Scientist: The target is a predicted phage recombinase of the RecA/RadA family, from Pseudomonas.

Target sequence: MATNYIEDGESLTLIAPAGGVVSGVPLAINTLMVVPLTTAAEGETFAGKPNGVWKLGCTAGLKAGVKVSLKAGALVADGTASSVPFGKLTADEAGGYAPALLIQQ

Starting minibinder sequence: SRRDARRMRRALREMRDLLKRVAPGDAGFIEEDFQRARNAVNQGDYEEALRIATQTMNQVYATYDLSDEVIATLERIRRRIFRLYRRLQ

Backbone model:
Amino acid sequence: MATNYIEDGESLTLIAPAGGVVSGVPLAINTLMVVPLTTAAEGETFAGKPNGVWKLGCTAGLKAGVKVSLKAGALVADGTASSVPFGKLTADEAGGYAPALLIQQ
Amino acid sequence: SRRDARRMRRALREMRDLLKRVAPGDAGFIEEDFQRARNAVNQGDYEEALRIATQTMNQVYATYDLSDEVIATLERIRRRIFRLYRRLQ
Repeated sequence: MATNYIEDGESLTLIAPAGGVVSGVPLAINTLMVVPLTTAAEGETFAGKPNGVWKLGCTAGLKAGVKVSLKAGALVADGTASSVPFGKLTADEAGGYAPALLIQQ
Repeated sequence: SRRDARRMRRALREMRDLLKRVAPGDAGFIEEDFQRARNAVNQGDYEEALRIATQTMNQVYATYDLSDEVIATLERIRRRIFRLYRRLQ
């Protein structure tokens, strides 16, 4: 057995940054994009998903299949300044929200 | 406590009102989201209320260029909602 194994990576054990994390609200830890499964204050551990499809706030007009990035916890067009790559939409934005597949870059 | 829940509803109203002022083009969307957040508080789902408020605030951040002063005020309100959520656990 490899003695350096930690976990399967389906859910990550992470430390909440300044301001804490809220379950279902994505954040980037540098370039690691995660969606918390738990709500935690700064410095506490939380479980974060590095994959999956998530219904998130999204700027208007983005279509299924386009690349999207995260800016301030909401999906924006890929390449938007001060944003971090998130993944791709799985359906068109509607009513300010869209489902997006989280794809680590 | 019931007092903490009332305080959470007040903080949500404060955030809603500020967001509607700085993002008038999305006032209807903001109002709908904060009605859902208030309903969540009334049902005892404080985490859902916190999630909705955070998501709506973030949507406005992504769409509008807000001043540092407005951002600081919104962050103070969000932190108050977070603390109330923790006390209600």

All structures, and all verdicts on whether a mutation helps binding, are computed rather than measured.

The first design is Q55F, in the binder's helix 3, where the glutamine only grazes the target's G24 and V25. Does it reduce affinity?

Colleague: Yes, predicted affinity decreases, so we stay with the starting design. The variant has no reliable placement on the target, which leaves no contacts to explain the loss. A rigid aromatic ring may be hard to fit here.

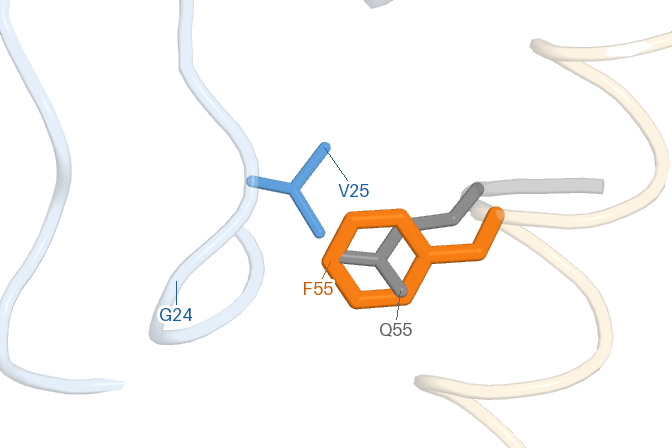
Q55F beside target G24 and V25, with the old side chain in gray, the new one in orange and target residues in blue. Each close-up shows one of several predicted models, with close polar atoms joined by dashes; a bond that most other predictions lack is treated as absent in the text.

Scientist: Next come F29M and Y61R together. F29, in helix 2, rests against the target's G96 and Y97, and Y61, in helix 3, against its A72. Would you keep this variant or drop it?

Colleague: Keep it; predicted binding improves greatly, and it becomes the running best. M29 just brushes target G95 and G96, R61 hardly reaches A72, and the binder's N58 loses its hydrogen bond to the A72 backbone. These lighter contacts don't explain the gain, and neither mutation can be credited alone.

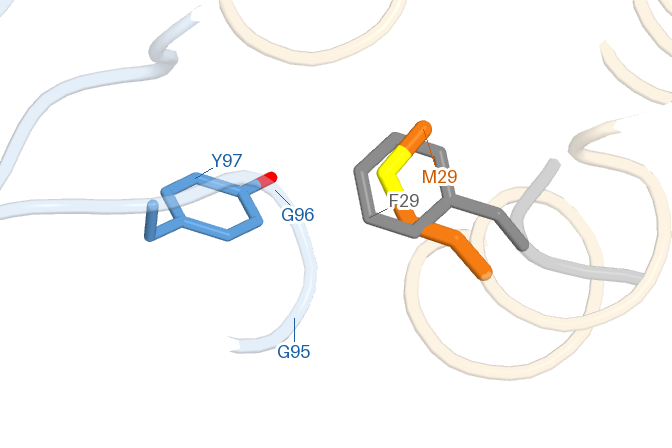
F29M with target G95, G96 and Y97.

Scientist: F82, in helix 4, lies against the target's V22, T39 and A41. How do you rate F82R?

Colleague: Most likely very harmful. No convincing complex is predicted. I infer that this largely nonpolar patch suits a phenyl ring much better than a charged group, which is costly to take out of water.

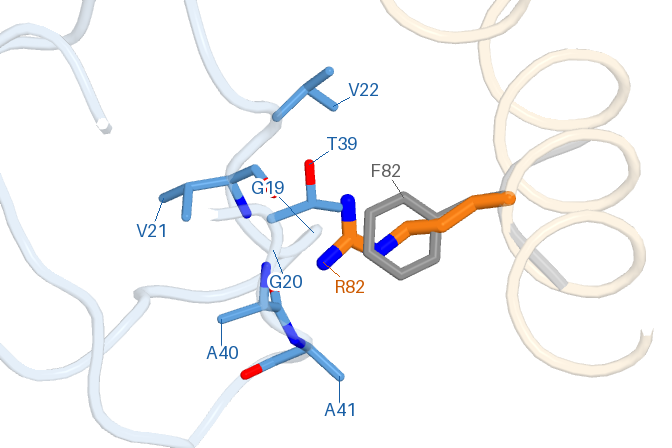
F82R laid onto the earlier design's pose, near target V22, T39 and A41.

Scientist: Take E47D with A62K, both in helix 3. E47 hydrogen-bonds to target S23 and T39, while A62 skims K71, A72, A74 and V76 of the target. Is this stronger or weaker than the running best?

Colleague: Much weaker in the prediction, with no dependable binding mode. Aspartate may be too short for those hydrogen bonds, or lysine may be crowded and repelled by target K71. The pair doesn't separate these possibilities.

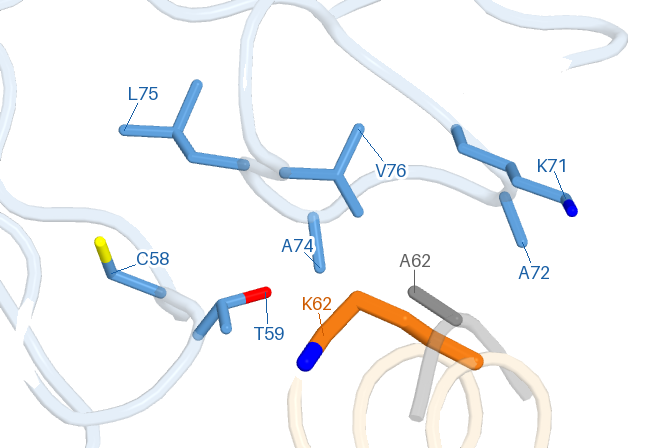
A62K among target K71, A72, A74 and V76.

Scientist: L50, in helix 3, sits against the target's V22. Does L50R reduce affinity?

Colleague: Yes, computed affinity falls sharply, and the binder's position becomes uncertain. Leucine against valine is a simple hydrophobic contact, and a long, charged arginine probably spoils it.

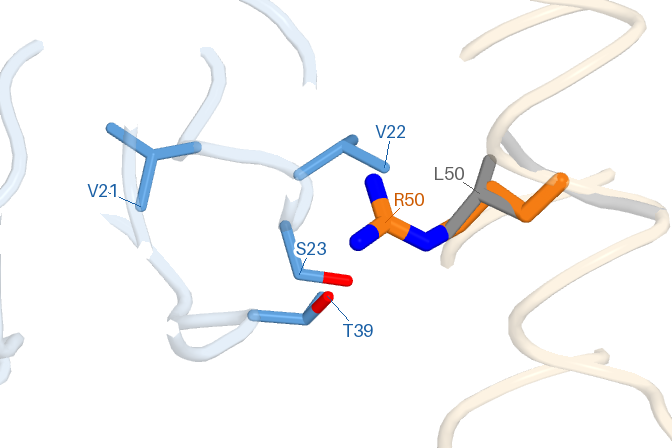
L50R laid onto the earlier design's pose, near target V21, V22, S23 and T39.

Scientist: Now D33L with F82L. D33, in helix 2, hydrogen-bonds to target Y97, and F82 covers the target's V22, T39 and A41. Keep or drop?

Colleague: Drop it; modelled binding suffers badly. L33 leans on Y97 without the hydrogen bond, and L82 only grazes target G19 and T39. The binder's Q55 and R86 gain contact with target V25 and A41 respectively, evidently too little to compensate. Losing the ring is a plausible cause, though D33L may contribute.

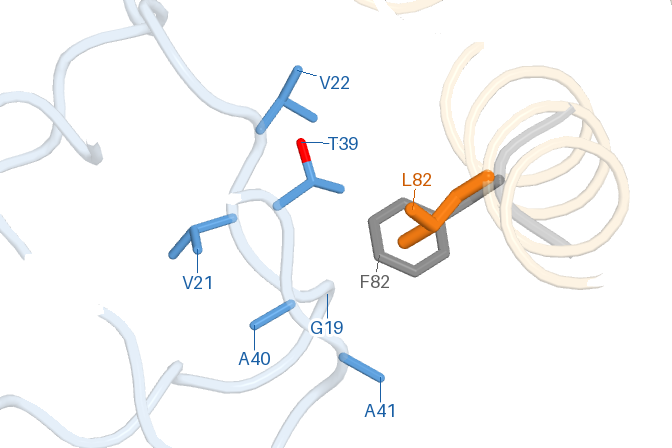
F82L with target G19, V22, T39 and A41.

Scientist: Rate L50W with R86Y. L50 touches target V22, and R86, in helix 4, forms a salt bridge with target E44.

Colleague: Very harmful, most likely, and the prediction settles on no clear arrangement. Tryptophan may be too bulky beside V22, and neutral tyrosine cannot keep a salt bridge. Either or both could be responsible.

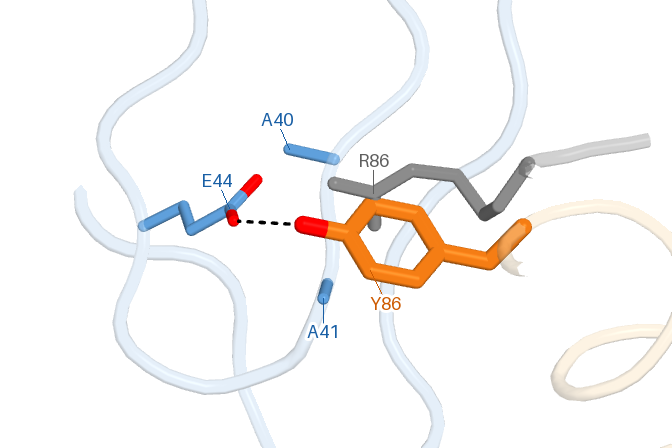
R86Y near target A40, A41 and E44.

Scientist: Next are R51Y and Q59V, in helix 3. R51 contacts target V22 and S23, hydrogen-bonding to the serine's side chain and backbone. Q59 lies against target G57 and G96 and hydrogen-bonds to the backbone at C58 and G96. Stronger or weaker than the running best?

Colleague: Predicted to be much stronger, so both mutations carry forward. Y51 lies across target G24, V25 and Y97 and hydrogen-bonds to the backbone of target K55, while V59 nestles against G57 and C58. The binder's M29 settles onto target G95, and its Q55 onto V25 and Y97, although the hydrogen bonds from binder D33 to Y97 and binder E47 to S23 disappear. Closer packing may outweigh the lost polar contacts, but this design alone can't say which mutation helps.

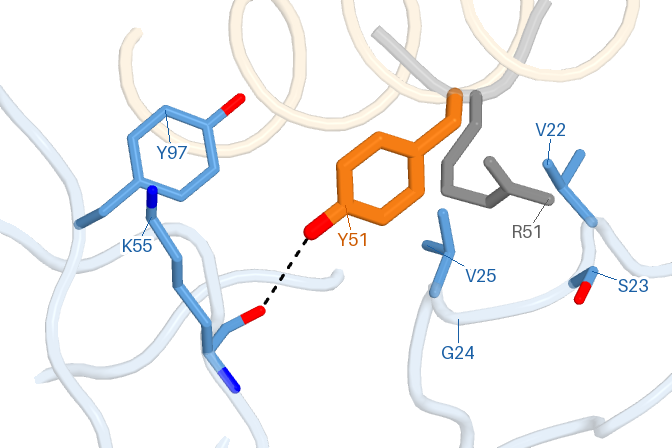
R51Y with target V22, S23, G24, V25, K55 and Y97.

Scientist: M29 now meets target G95, and F82 still spans target V22, T39 and A41. Does M29L with F82I reduce affinity?

Colleague: Yes, it is expected to decrease. L29 keeps the G95 contact, but I82 holds only V22. The binder's E47 switches its hydrogen bond from target T39 to S23, and its N58 reaches target A74. I suspect the reduced coverage at 82, though that mutation isn't isolated.

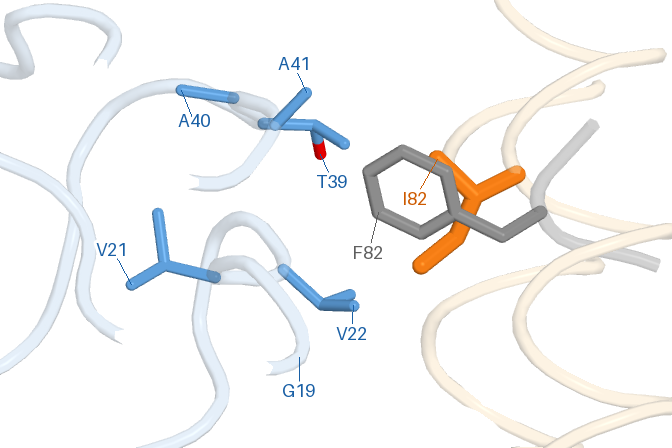
F82I beside target V22, T39 and A41.

Scientist: Would you keep I52V with F82S? I52, in helix 3, has only a glancing contact with target Y97, and F82 covers the same patch as before.

Colleague: Drop it; predicted binding is far worse. V52 stays just as marginal, while S82 scarcely reaches target T39. Binder E47 again moves from T39 to target S23, and binder R36 comes close to the like-charged target K55. A small, polar serine probably leaves the nonpolar patch uncovered.

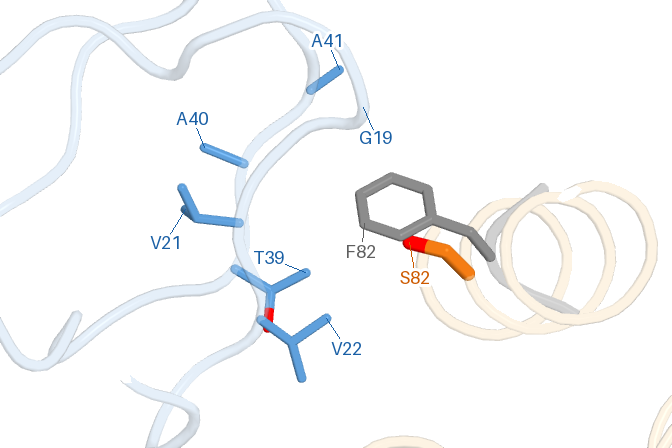
F82S beside target V22, T39 and A41.

Scientist: How do you rate L50A with F82L? Both original residues press on target V22, and F82 also on T39 and A41.

Colleague: Very harmful, according to the prediction. A50 is almost out of reach of V22, and L82 retains V22 alone. Shrinking both side chains likely strips away much of the hydrophobic packing around that valine.

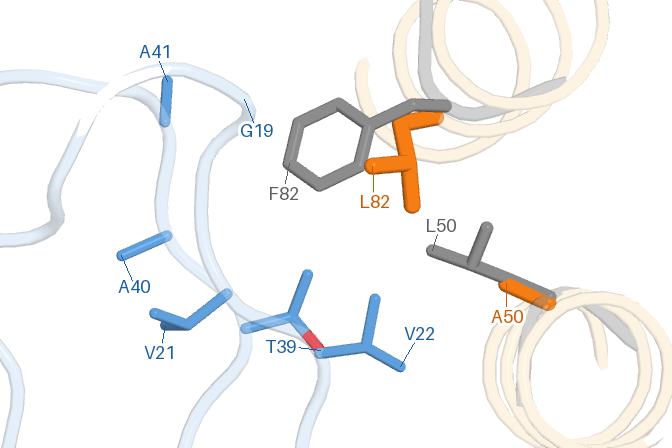
F82L and L50A around target V22, T39 and A41.

Scientist: Consider L50I with I52L. L50 rests on target V22, and I52 brushes target Y97. Stronger or weaker than the running best?

Colleague: Neither; it is predicted to be about on par, so the running best stands. Both replacements preserve those contacts. Binder D33 regains its hydrogen bond to Y97 and leans against it, while binder R36 nears the positive target K55. Exchanging hydrophobic side chains of equal size seems tolerable here.

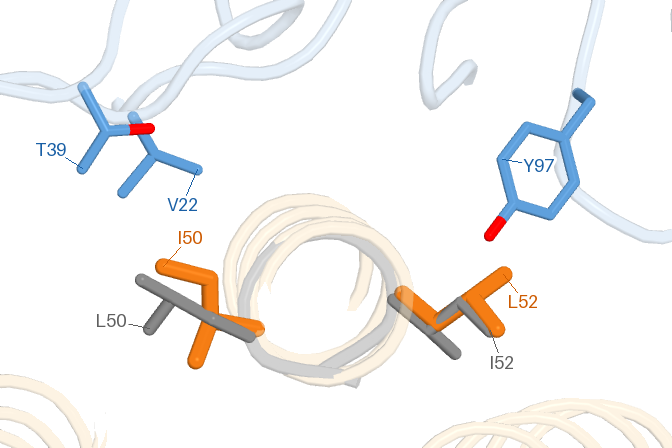
L50I and I52L with target V22, T39 and Y97.

Scientist: In the running best, the binder's Q55 lies against target V25 and Y97. Does Q55D reduce affinity?

Colleague: Yes, predicted affinity drops steeply. D55 hydrogen-bonds to Y97 but gives up the packing. Binder Y51 loses its Y97 contact and its bond to the target's K55 backbone, and binder M29 leaves target G95, though F82 picks up target G20. A short, negative side chain probably fills this space poorly and unsettles its neighbours.

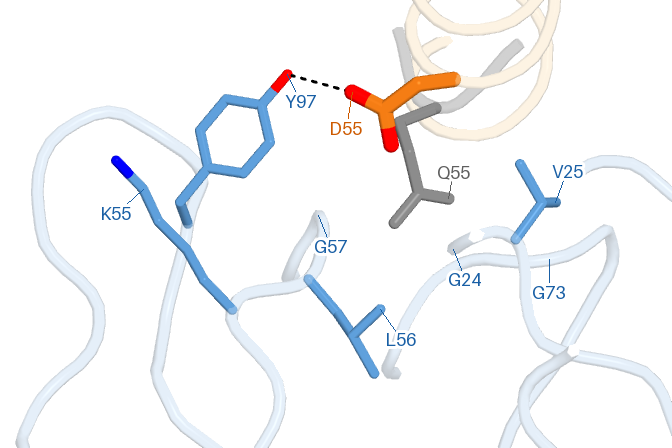
Binder mutation Q55D with target V25, K55, G57 and Y97.

Scientist: Now A62Y with Y85L. A62 lightly touches target T59, K71, A72, A74 and V76, and Y85, in helix 4, rests on target T39. Keep or drop?

Colleague: Drop it; computed binding suffers heavily, and no trustworthy complex emerges. As with the design containing A62K, a large side chain may not fit at 62, but both designs carry a second mutation that could be to blame.

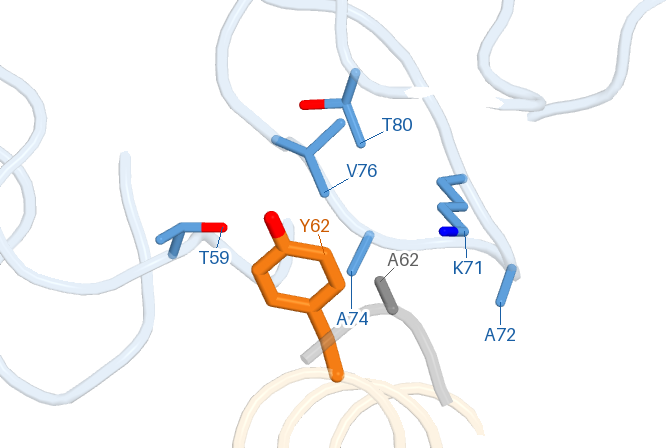
A62Y among target T59, K71, A72, A74 and V76.

Scientist: Rate Y51R, which restores the arginine. Y51 contacts target G24, V25 and Y97 and hydrogen-bonds to the target's K55 backbone.

Colleague: Beneficial, the prediction says, and this becomes the running best. R51 returns to target V22 and hydrogen-bonds to the side chain and backbone of S23. Binder E47 also regains S23, and binder Q55 bonds to the backbone of target G57. That polar network likely explains the gain. It also means Q59V is beneficial without R51Y, perhaps because compact valine fits snugly against the target's strand.

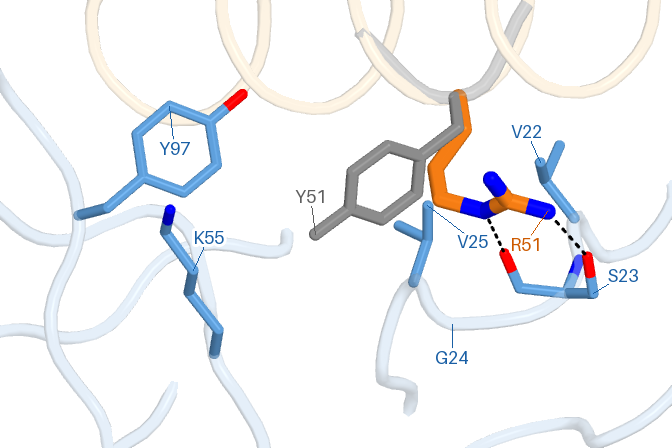
Y51R with target V22, S23, G24, V25, K55 and Y97.

Scientist: Next is Q55K with Y85Q. Q55 touches target V25 and Y97 and bonds to the G57 backbone, while Y85 lies on target T39. Stronger or weaker?

Colleague: Neither; modelled binding is about level, and the pair isn't carried forward. The binder's new K55 runs along target G57, G96 and Y97 and hydrogen-bonds to the G96 backbone. Q85 keeps only faint contact with T39. Lysine, like glutamine, is long and flexible with a polar tip, which may be what phenylalanine and aspartate lack.

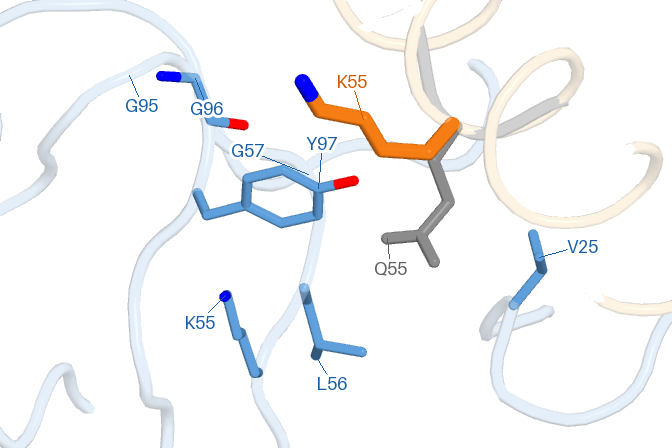
Binder mutation Q55K with target V25, G57, G96 and Y97.

Scientist: Does L50M, at the leucine against target V22, reduce affinity?

Colleague: No, predicted affinity seems steady, and leucine stays. M50 makes the same contact. A medium-sized hydrophobic residue appears sufficient, which fits the tolerance of isoleucine and the poor showing of designs with alanine, tryptophan or arginine.

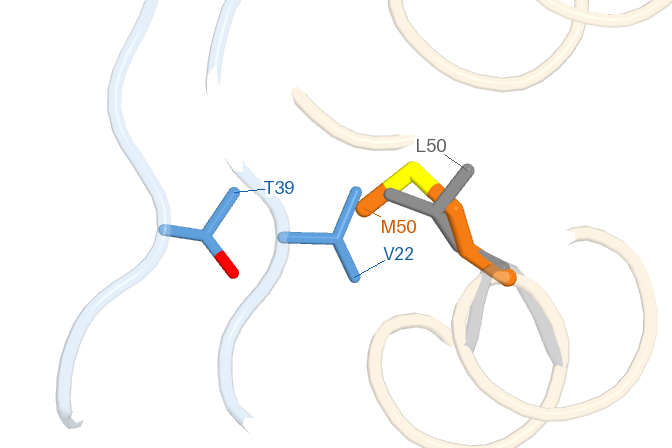
L50M beside target V22 and T39.

Scientist: Would you keep E31D with N58A? E31, in helix 2, has no lasting contact with the target. N58, in helix 3, meets target A72 and G73 and hydrogen-bonds to the G73 backbone.

Colleague: Either way; expected binding hardly shifts, so the running best is unchanged. D31 likewise stays out of steady contact, and A58 sits against target G73 and A74. The hydrogen bond seems dispensable, perhaps because alanine still fits closely against that loop.

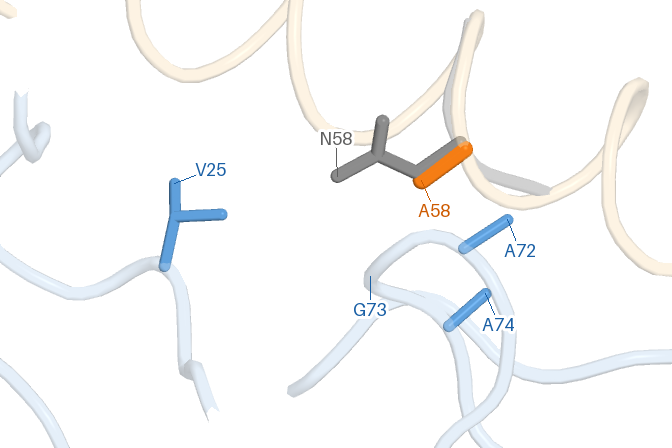
N58A with target A72, G73 and A74.

Scientist: R61 lies against target A72. How do you rate R61F?

Colleague: Most likely neutral for predicted binding, so arginine stays. F61 only skims A72, and binder N58 loses its bond to the backbone of target G73. Position 61 apparently doesn't need a positive charge.

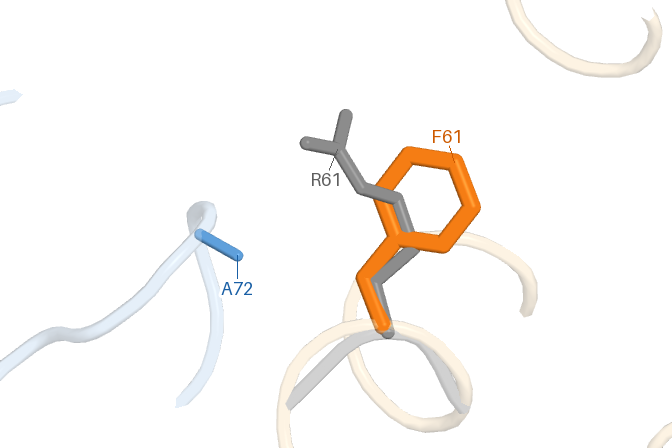
R61F beside target A72.

Scientist: Which design is best overall?

Colleague: The one carrying F29M, Q59V and Y61R, with the original arginine at 51. It is predicted to bind far better than the start, and its interface is modelled with confidence.

Its sequence is: SRRDARRMRRALREMRDLLKRVAPGDAGMIEEDFQRARNAVNQGDYEEALRIATQTMNVVRATYDLSDEVIATLERIRRRIFRLYRRLQ

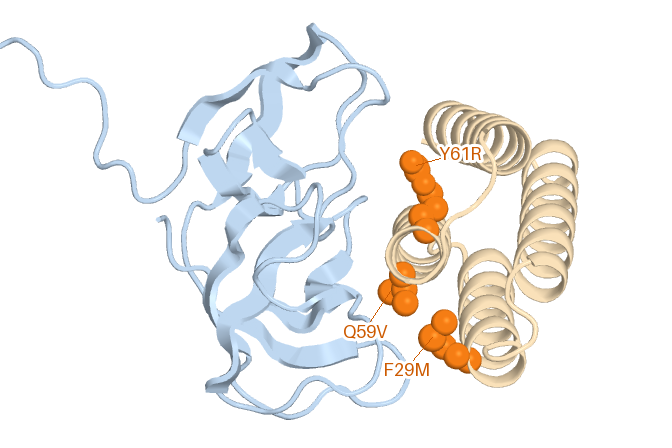
The whole final complex, with the target in pale blue, the binder in pale orange and side chains that differ from the start as orange spheres.

Scientist: So what does this target want from a binder?

Colleague: The predictions favor hydrophobic cover for the target's V22, T39 and A41, with phenylalanine at binder position 82 and a medium-sized nonpolar residue at 50. Next to that, they favor E47 and R51 hydrogen-bonding to target S23. Farther along helix 3, they favor a flexible glutamine or lysine at 55 and a compact valine at 59, against target G57 and C58.

The best design also keeps the salt bridge from R86 to target E44 and a hydrogen bond from R78 to the backbone of target G19, though neither is tested alone. M29 and R61 are favored as a pair, and binder positions 58, 61 and 85 appear to allow some variation.

The predictions argue against arginine at 50 or 82, and against aspartate or phenylalanine at 55. With less certainty, since the mutations come in pairs, they also disfavor smaller residues at 82, very small or very large ones at 50, and bulk at 62.